Designing a nanobody against a cysteine-rich CPCC domain

The target, from a cysteine-rich CPCC domain-containing protein of Tenericutes bacterium ADurb.BinA124: MEEQRIKDGMKECMVCHNFTLPKKSKFEICEICKWQNDEVAHDNPDEPSGGPNEMSLNEARKAWREGRPIK

The starting nanobody: QVQLQESGGGLVEAGGSLRLSCLGSGLVSSLIFRGWFRQAPGKEREFVASIITRNDSTNYADSVKGRFTISRDNAKNTVYLQMSSLKPEDTAVYYCAGTEAFSPNVWGQGTQVTVSS

A model of the two together, with the target as the first chain:
């Protein structure tokens, strides 16, 4: 399981790996890739979490790498 | 409105170097993300490198780490991609991208890079 890193007071978005989230984020949306932070999705990266994101974490990562919108 | 235009592509031998430029026009200061993507024939577009305008934090695809460097010159509204140790696998159309907060990406038209063996 990957840990979200902290850099310069900001938390890593686990899709685009930019530091865009508040340090104590649980559910904030990454302003760059639009992934909503979701601990359940991070724990089960190949499954949609049933939370705010329609995609699983790994589906969103593929979309991001290809420059496609994340849902 | 923001517009992006790539330049600097061309033909280069394997092992060589090339610098791409991405000139922004319009409200460039509103962009929080500037980056490069590429698409090789018959393949999906893929992320290459990015720079965050707030603090110049960078990210790179594993395939280019240590060979490519992204940087920017705010006075010229330009983002650069310095490519070194080029391989035939780096042959692609390179697109620059920019993003305002919570907005779709803005894309340039692309510049061709061809690496011969």
């Amino acid at each position: 399981m990957e840990e979200q890193r902290i850099k310069d007071g900001m938390k890593e978005c686990m899709v685009c790996h930019n530091f865009t989230l508040p340090k104590k984020s649980k559910f904030e949306i990454c302003e760059i890739c639009k992934w909503q932070n979701d601990e359940v999705a991070h724990d089960n990266p190949d499954e949609p979490s049933g939370g705010p994101n329609e995609m699983s974490l790994n589906e969103a990562r593929k979309a991001w790498r290809e420059g496609r919108p994340i849902k | 409105q923001v517009q992006l235009q790539e330049s600097g592509g061309g033909l280069v031998e394997a092992g060589g170097s090339l610098r791409l430029s991405c000139l922004g026009s319009g409200l460039v200061s509103s962009l929080i993300f500037r980056g490069w993507f590429r698409q090789a024939p018959g393949k999906e577009r893929e992320f290459v490198a990015s720079i965050i305008t707030r603090n110049d934090s960078t990210n790179y695809a594993d395939s280019v780490k240590g060979r490519f460097t992204i940087s920017r010159d705010n006075a010229k509204n330009t983002v650069y991609l310095q490519m070194s140790s080029l391989k035939p696998e780096d042959t692609a159309v390179y697109y620059c991208a920019g993003t305002e907060a919570f907005s779709p990406n803005v894309w340039g038209q692309g510049t061709q890079v061809t690496v011969s063996s």

The site spans target loops, including Cys16 to Phe19 and Ile29 to Lys34, and the helical Trp64, Arg65 and Glu66, followed by Gly67. The binder's CDR loops mostly meet the target's loops, while its framework lies against the end of the helix. Residues are numbered sequentially along each chain, not by an antibody scheme.

All structures and outcomes here are computed predictions, not laboratory measurements. Every change is to the binder, and each variant is built on and compared with the working design, the best so far.

Problem. What does Asn59→Arg do in CDR2?

Solution. It comes out far behind in the prediction. Asn59 rests against target His17 and hydrogen-bonds to its backbone and to target Asn18. With arginine the binder cannot be placed reliably, perhaps because a long, charged side chain does not fit here.

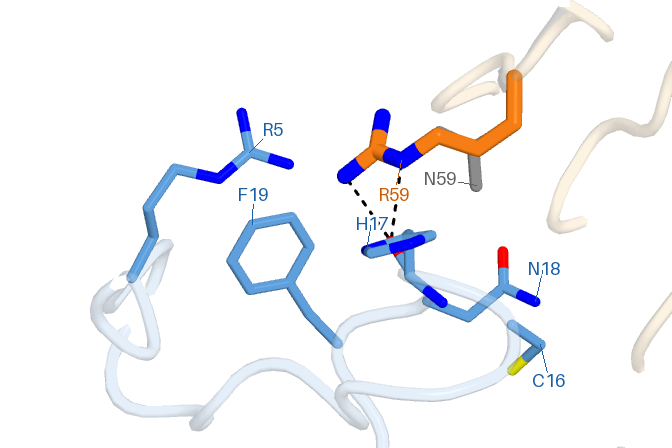
Asn59→Arg near target Arg5 and Cys16 to Phe19, with the old side chain gray, the new one orange and target residues blue. These views use one predicted model apiece and draw its polar contacts as dashes; the text counts only contacts that most of the models share.

Problem. How does Ala101→Arg fare in CDR3?

Solution. The prediction puts it far behind. Ala101 only grazes target Glu31. A positive charge looks like a natural partner for that acid, but no dependable complex emerges, and the contacts do not explain why.

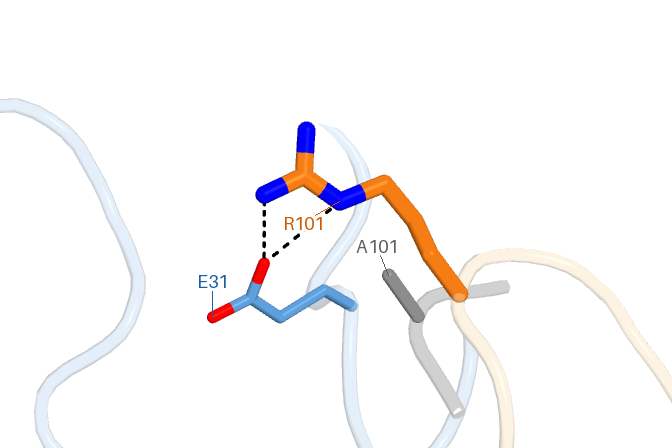
Ala101→Arg beside target Glu31.

Problem. What happens with Asn59→Arg + Ser103→Val, in CDR2 and CDR3?

Solution. This variant also falls far behind in the prediction. Ser103 hydrogen-bonds through its backbone to target Lys34, and Asn59 holds target His17 and Asn18, but the new contacts are uncertain. Arg59 is damaging by itself, so valine's share cannot be judged.

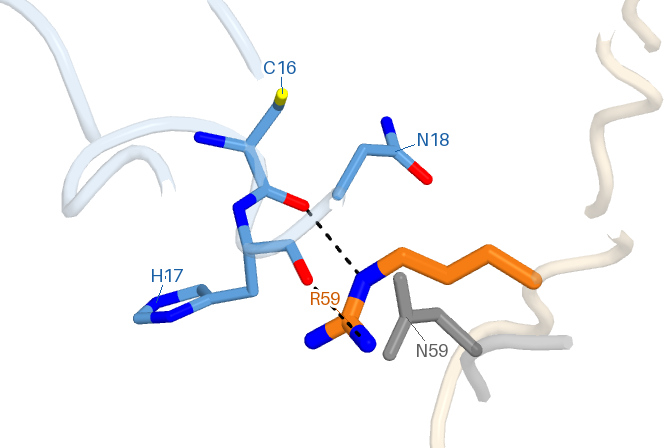
Asn59→Arg with target Cys16, His17 and Asn18.

Problem. What comes of adding acids to CDR2 and CDR3 with Arg54→Glu + Ser103→Asp?

Solution. The pair lands far behind in the prediction. Arg54 hydrogen-bonds to the backbone of target Phe19, and the Ser103 backbone to target Lys34, whereas the variant has no trustworthy placement. Glutamate cannot donate hydrogen bonds as arginine does, and aspartate might repel target Glu31, so either change could be responsible.

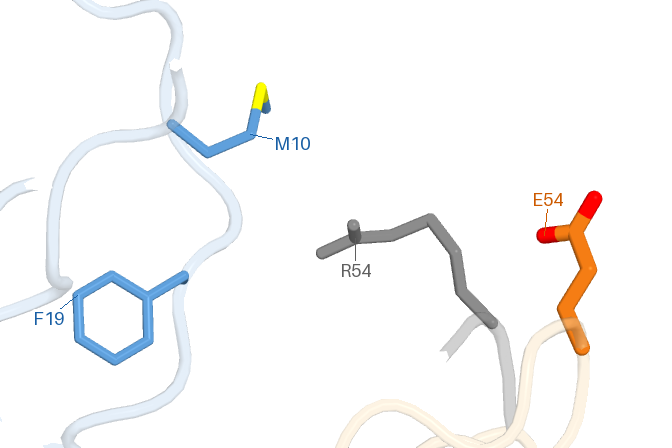
Arg54→Glu near target Met10 and Phe19.

Problem. Where does Phe102→His, an exchange of rings in CDR3, leave the design?

Solution. Far behind in the prediction. Phe102 lies against target Ile29 and Glu31, with a backbone-to-backbone hydrogen bond to the latter. Histidine gives no reliable arrangement, suggesting that a smaller, more polar ring is a poor substitute.

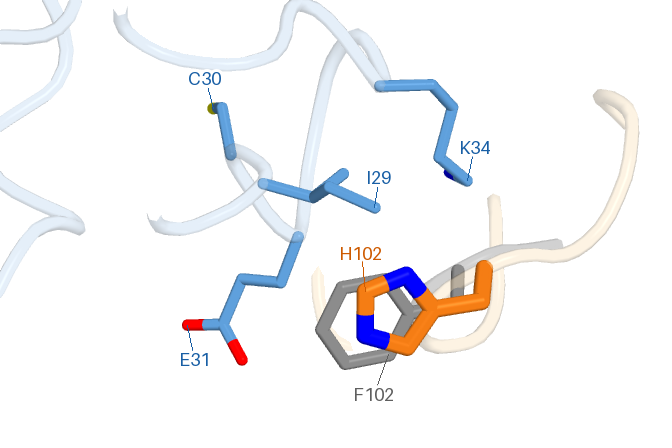
Phe102→His among target Ile29, Cys30, Glu31 and Lys34.

Problem. How does Ala101→Arg + Pro104→Asp fare in CDR3?

Solution. It comes out ahead in the prediction and becomes the working design. Arg101 turns alanine's glancing contact with target Glu31 into a salt bridge, and binder Phe102 now also reaches target Cys30. Asp104, like the proline, only brushes target Lys34. Since Arg101 alone does badly, the change at 104 makes the difference, possibly by freeing the loop or balancing its charge.

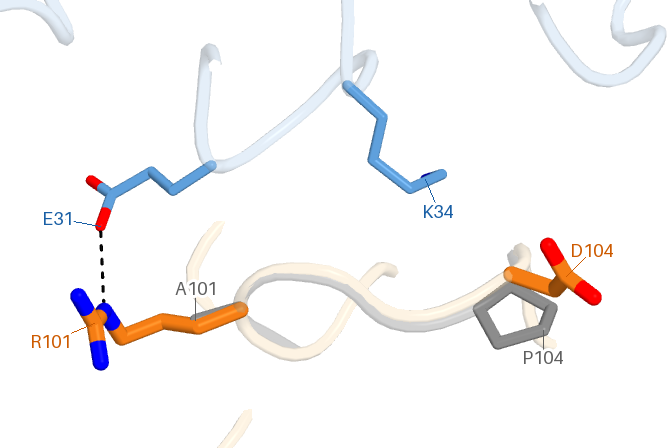
Ala101→Arg + Pro104→Asp with target Glu31 and Lys34.

Problem. What does Phe102→Asn do to this new CDR3?

Solution. The variant drops far behind in the prediction. Packing against target Ile29, Cys30 and Glu31 disappears along with the backbone hydrogen bond, leaving a faint touch on target Lys34. A small amide apparently cannot cover this surface.

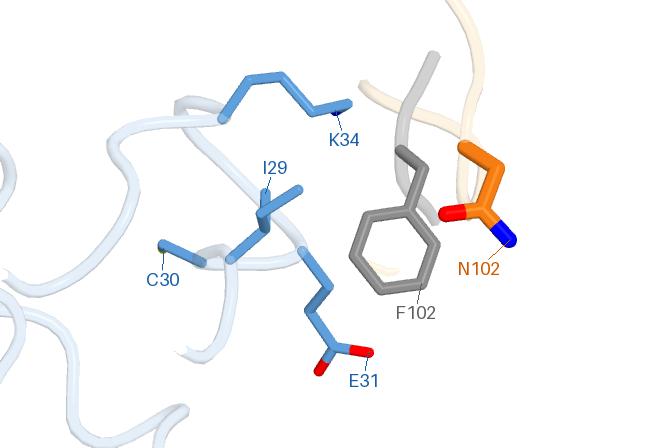
Phe102→Asn near target Ile29 to Glu31 and Lys34.

Problem. What is the effect of Ser57→Met in CDR2?

Solution. It comes out behind in the prediction. Serine scarcely reaches target Lys7, while methionine packs against target Lys7 and Phe19, and binder Glu44 gains a salt bridge to target Lys62. These added contacts leave the setback unexplained.

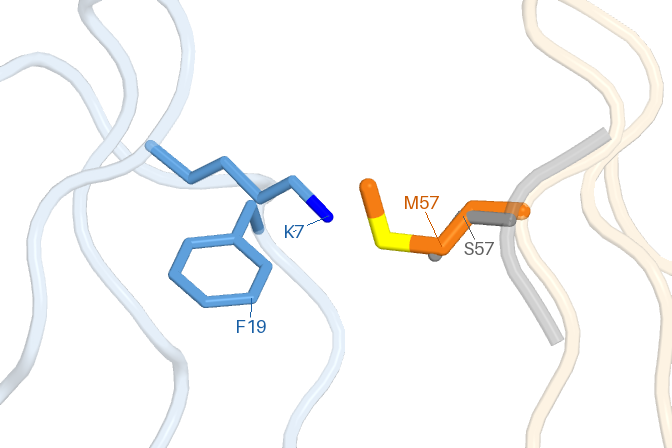
Ser57→Met beside target Lys7 and Phe19.

Problem. How does Ile52→Gln + Phe102→Glu, in CDR2 and CDR3, compare?

Solution. The prediction places it behind. Ile52 sits against target Asn18 and Ile32; glutamine keeps the latter, leans on target Phe19 and hydrogen-bonds to its backbone. Binder Ser57 and Asn59 also gain packing. However, Glu102 finds no lasting partner, binder Ser103 loses its bond to target Lys34, and binder Phe37 leaves target Glu66. The losses seem to outweigh the CDR2 gains.

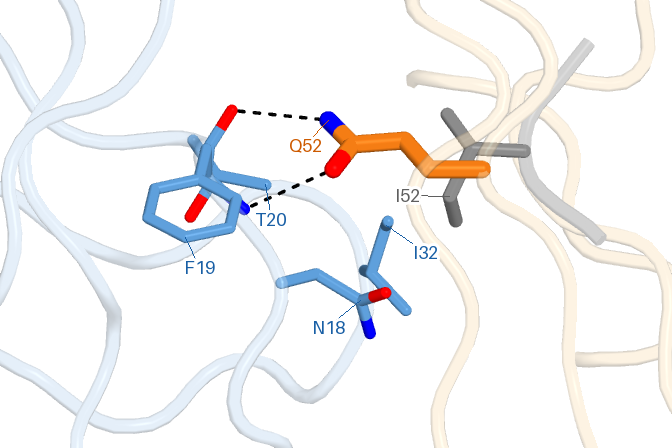
Ile52→Gln with target Asn18, Phe19, Thr20 and Ile32.

Problem. What about Phe102→Leu, which keeps this CDR3 position hydrophobic?

Solution. Leucine ends up far behind in the prediction. It retains the backbone bond and packing with target Glu31 and adds target Lys34, but gives up Ile29 and Cys30. Hydrophobicity alone appears insufficient without a broad, flat ring.

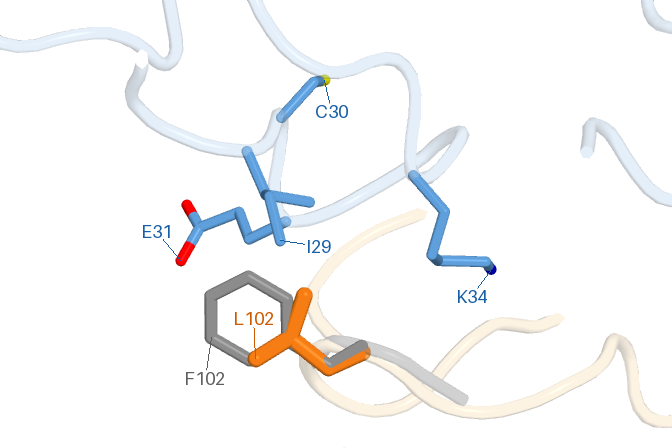
Phe102→Leu among target Ile29, Cys30, Glu31 and Lys34.

Problem. What does Phe102→Glu do by itself?

Solution. It comes out far behind in the prediction. The ring that covers target Ile29 to Glu31 is gone, and the binder's position becomes uncertain. Repulsion from target Glu31 may add to the cost.

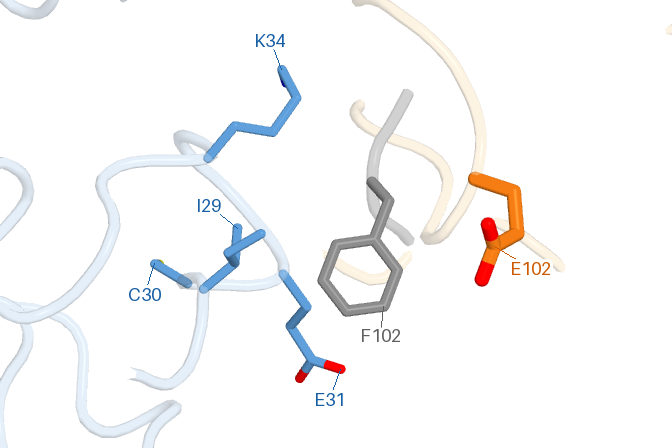
Phe102→Glu, laid onto the earlier design's pose, with target Ile29 to Glu31 and Lys34.

Problem. How does Asn59→Ile fare in CDR2?

Solution. This variant moves ahead in the prediction and is now the working design. Asparagine's hydrogen bond to target Asn18 gives way to packing against target His17 and Asn18. Given the arginine result, the position seems to favor a compact, uncharged side chain, with no need for the hydrogen bond.

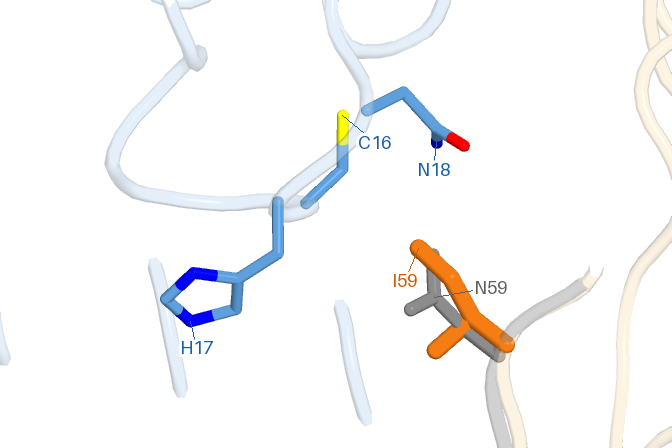
Asn59→Ile beside target Cys16, His17 and Asn18.

Problem. What follows from making CDR3 more hydrophobic with Thr99→Ile + Arg101→Met?

Solution. The design falls behind in the prediction. Ile99 settles against target Ile32 and Trp64, where threonine only skims the former. Met101 loses the salt bridge and merely grazes target Glu31 and Lys34, while binder Phe102 loses its backbone bond and its hold on target Ile29 and Cys30. That disturbance is a plausible cause, though neither change is isolated.

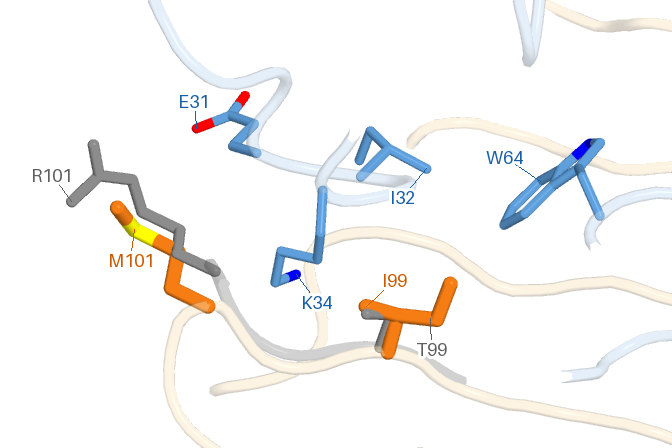
Thr99→Ile + Arg101→Met with target Glu31, Ile32, Lys34 and Trp64.

Problem. What does Ser103→Val do alone in CDR3?

Solution. The prediction leaves it far behind. Both side chains only brush target Lys34, and binder Thr99 gains packing against target Ile32, so the contacts offer no explanation. A branched side chain might distort the loop.

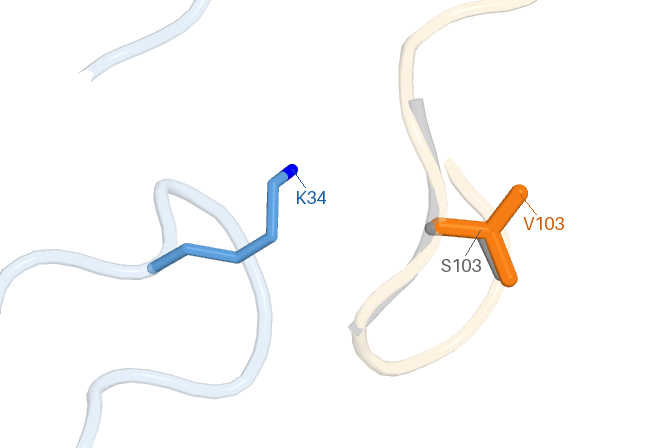
Ser103→Val near target Lys34.

Problem. What happens when Glu100→Ile removes an acid from CDR3?

Solution. It comes out about level in the prediction and is not kept. Either residue makes only marginal contact with target Glu31. New packing of binder Thr99 against target Ile32, and of binder Arg101 against target Glu31, brings no evident benefit.

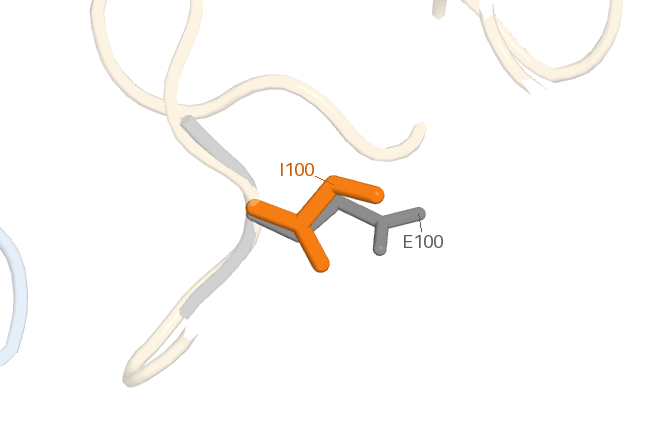
Glu100→Ile, with no target residue close enough to be drawn.

Problem. How does the conservative CDR3 pair Arg101→Lys + Phe102→Tyr compare?

Solution. The prediction is roughly a tie, and the working design stays. Tyrosine reproduces phenylalanine's packing against target Ile29 to Glu31 and its backbone bond, consistent with a preference for a six-membered aromatic ring. Lysine hardly reaches target Glu31, so the salt bridge seems dispensable, at least alongside tyrosine.

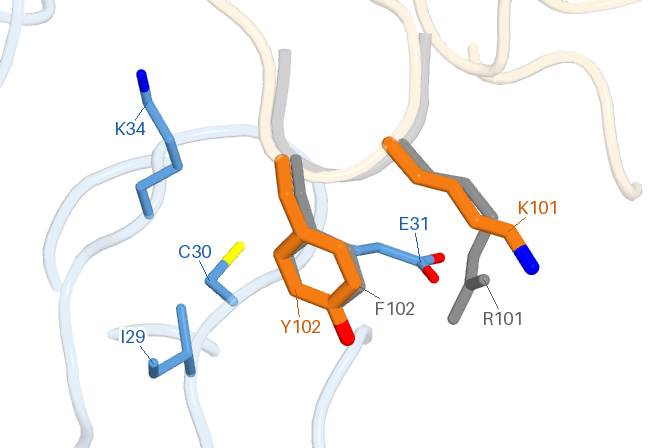
Arg101→Lys + Phe102→Tyr with target Ile29 to Glu31 and Lys34.

Problem. What does Asn105→Lys do in CDR3?

Solution. It comes out ahead in the prediction and is carried forward. Asparagine only skirts target Gly67, whereas lysine lies against target Trp64. Its long carbon chain and positive tip probably suit the electron-rich indole ring.

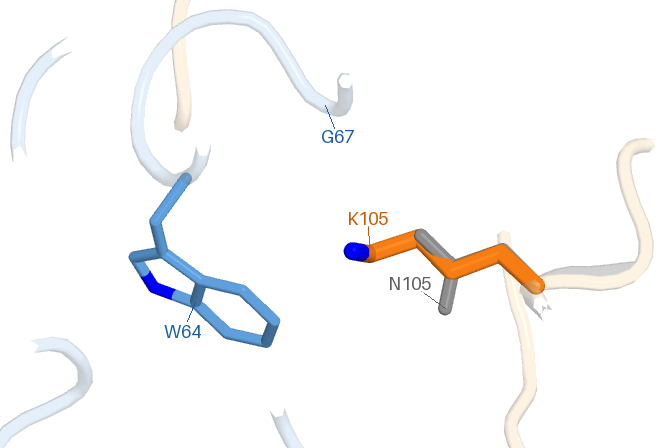
Asn105→Lys near target Trp64 and Gly67.

The best design overall carries Asn59→Ile + Ala101→Arg + Pro104→Asp + Asn105→Lys. It comes out far ahead of the start in the prediction, with a confidently modelled interface.

Its sequence: QVQLQESGGGLVEAGGSLRLSCLGSGLVSSLIFRGWFRQAPGKEREFVASIITRNDSTIYADSVKGRFTISRDNAKNTVYLQMSSLKPEDTAVYYCAGTERFSDKVWGQGTQVTVSS

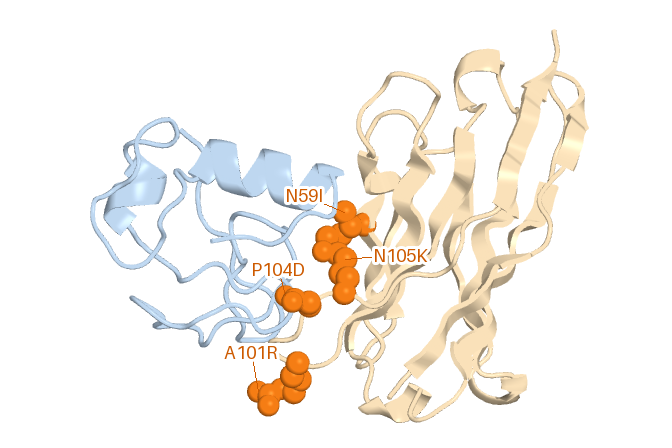
The final complex, with the target pale blue, the binder pale orange and side chains that differ from the start as orange spheres.

The predictions favor, above all, a six-membered aromatic ring at binder position 102, covering target Ile29, Cys30 and Glu31. Phenylalanine serves, as does tyrosine in the pairing tried. Around it they favor Arg101 together with Asp104, which in the final model form salt bridges to target Glu31 and Lys34 respectively. They also favor lysine at 105 against target Trp64, and compact, nonpolar isoleucine at 59 against target His17 and Asn18.

The remaining interface is largely untested. Hydrophobic binder residues Ile32, Phe33 and Ile52 gather around the target's own Ile32, while framework Phe37, Glu44, Arg45, Phe47 and Trp107 meet target Arg65 to Gly67 through packing and backbone hydrogen bonds.

On the binder, the predictions disfavor histidine, asparagine, leucine or glutamate at 102, arginine at 59, valine at 103, methionine at 57, Arg101 with Pro104 still in place, and the pairs Glu54 with Asp103 and Ile99 with Met101. Extra contacts elsewhere do not make up for displacing the ring at 102 in any variant tried.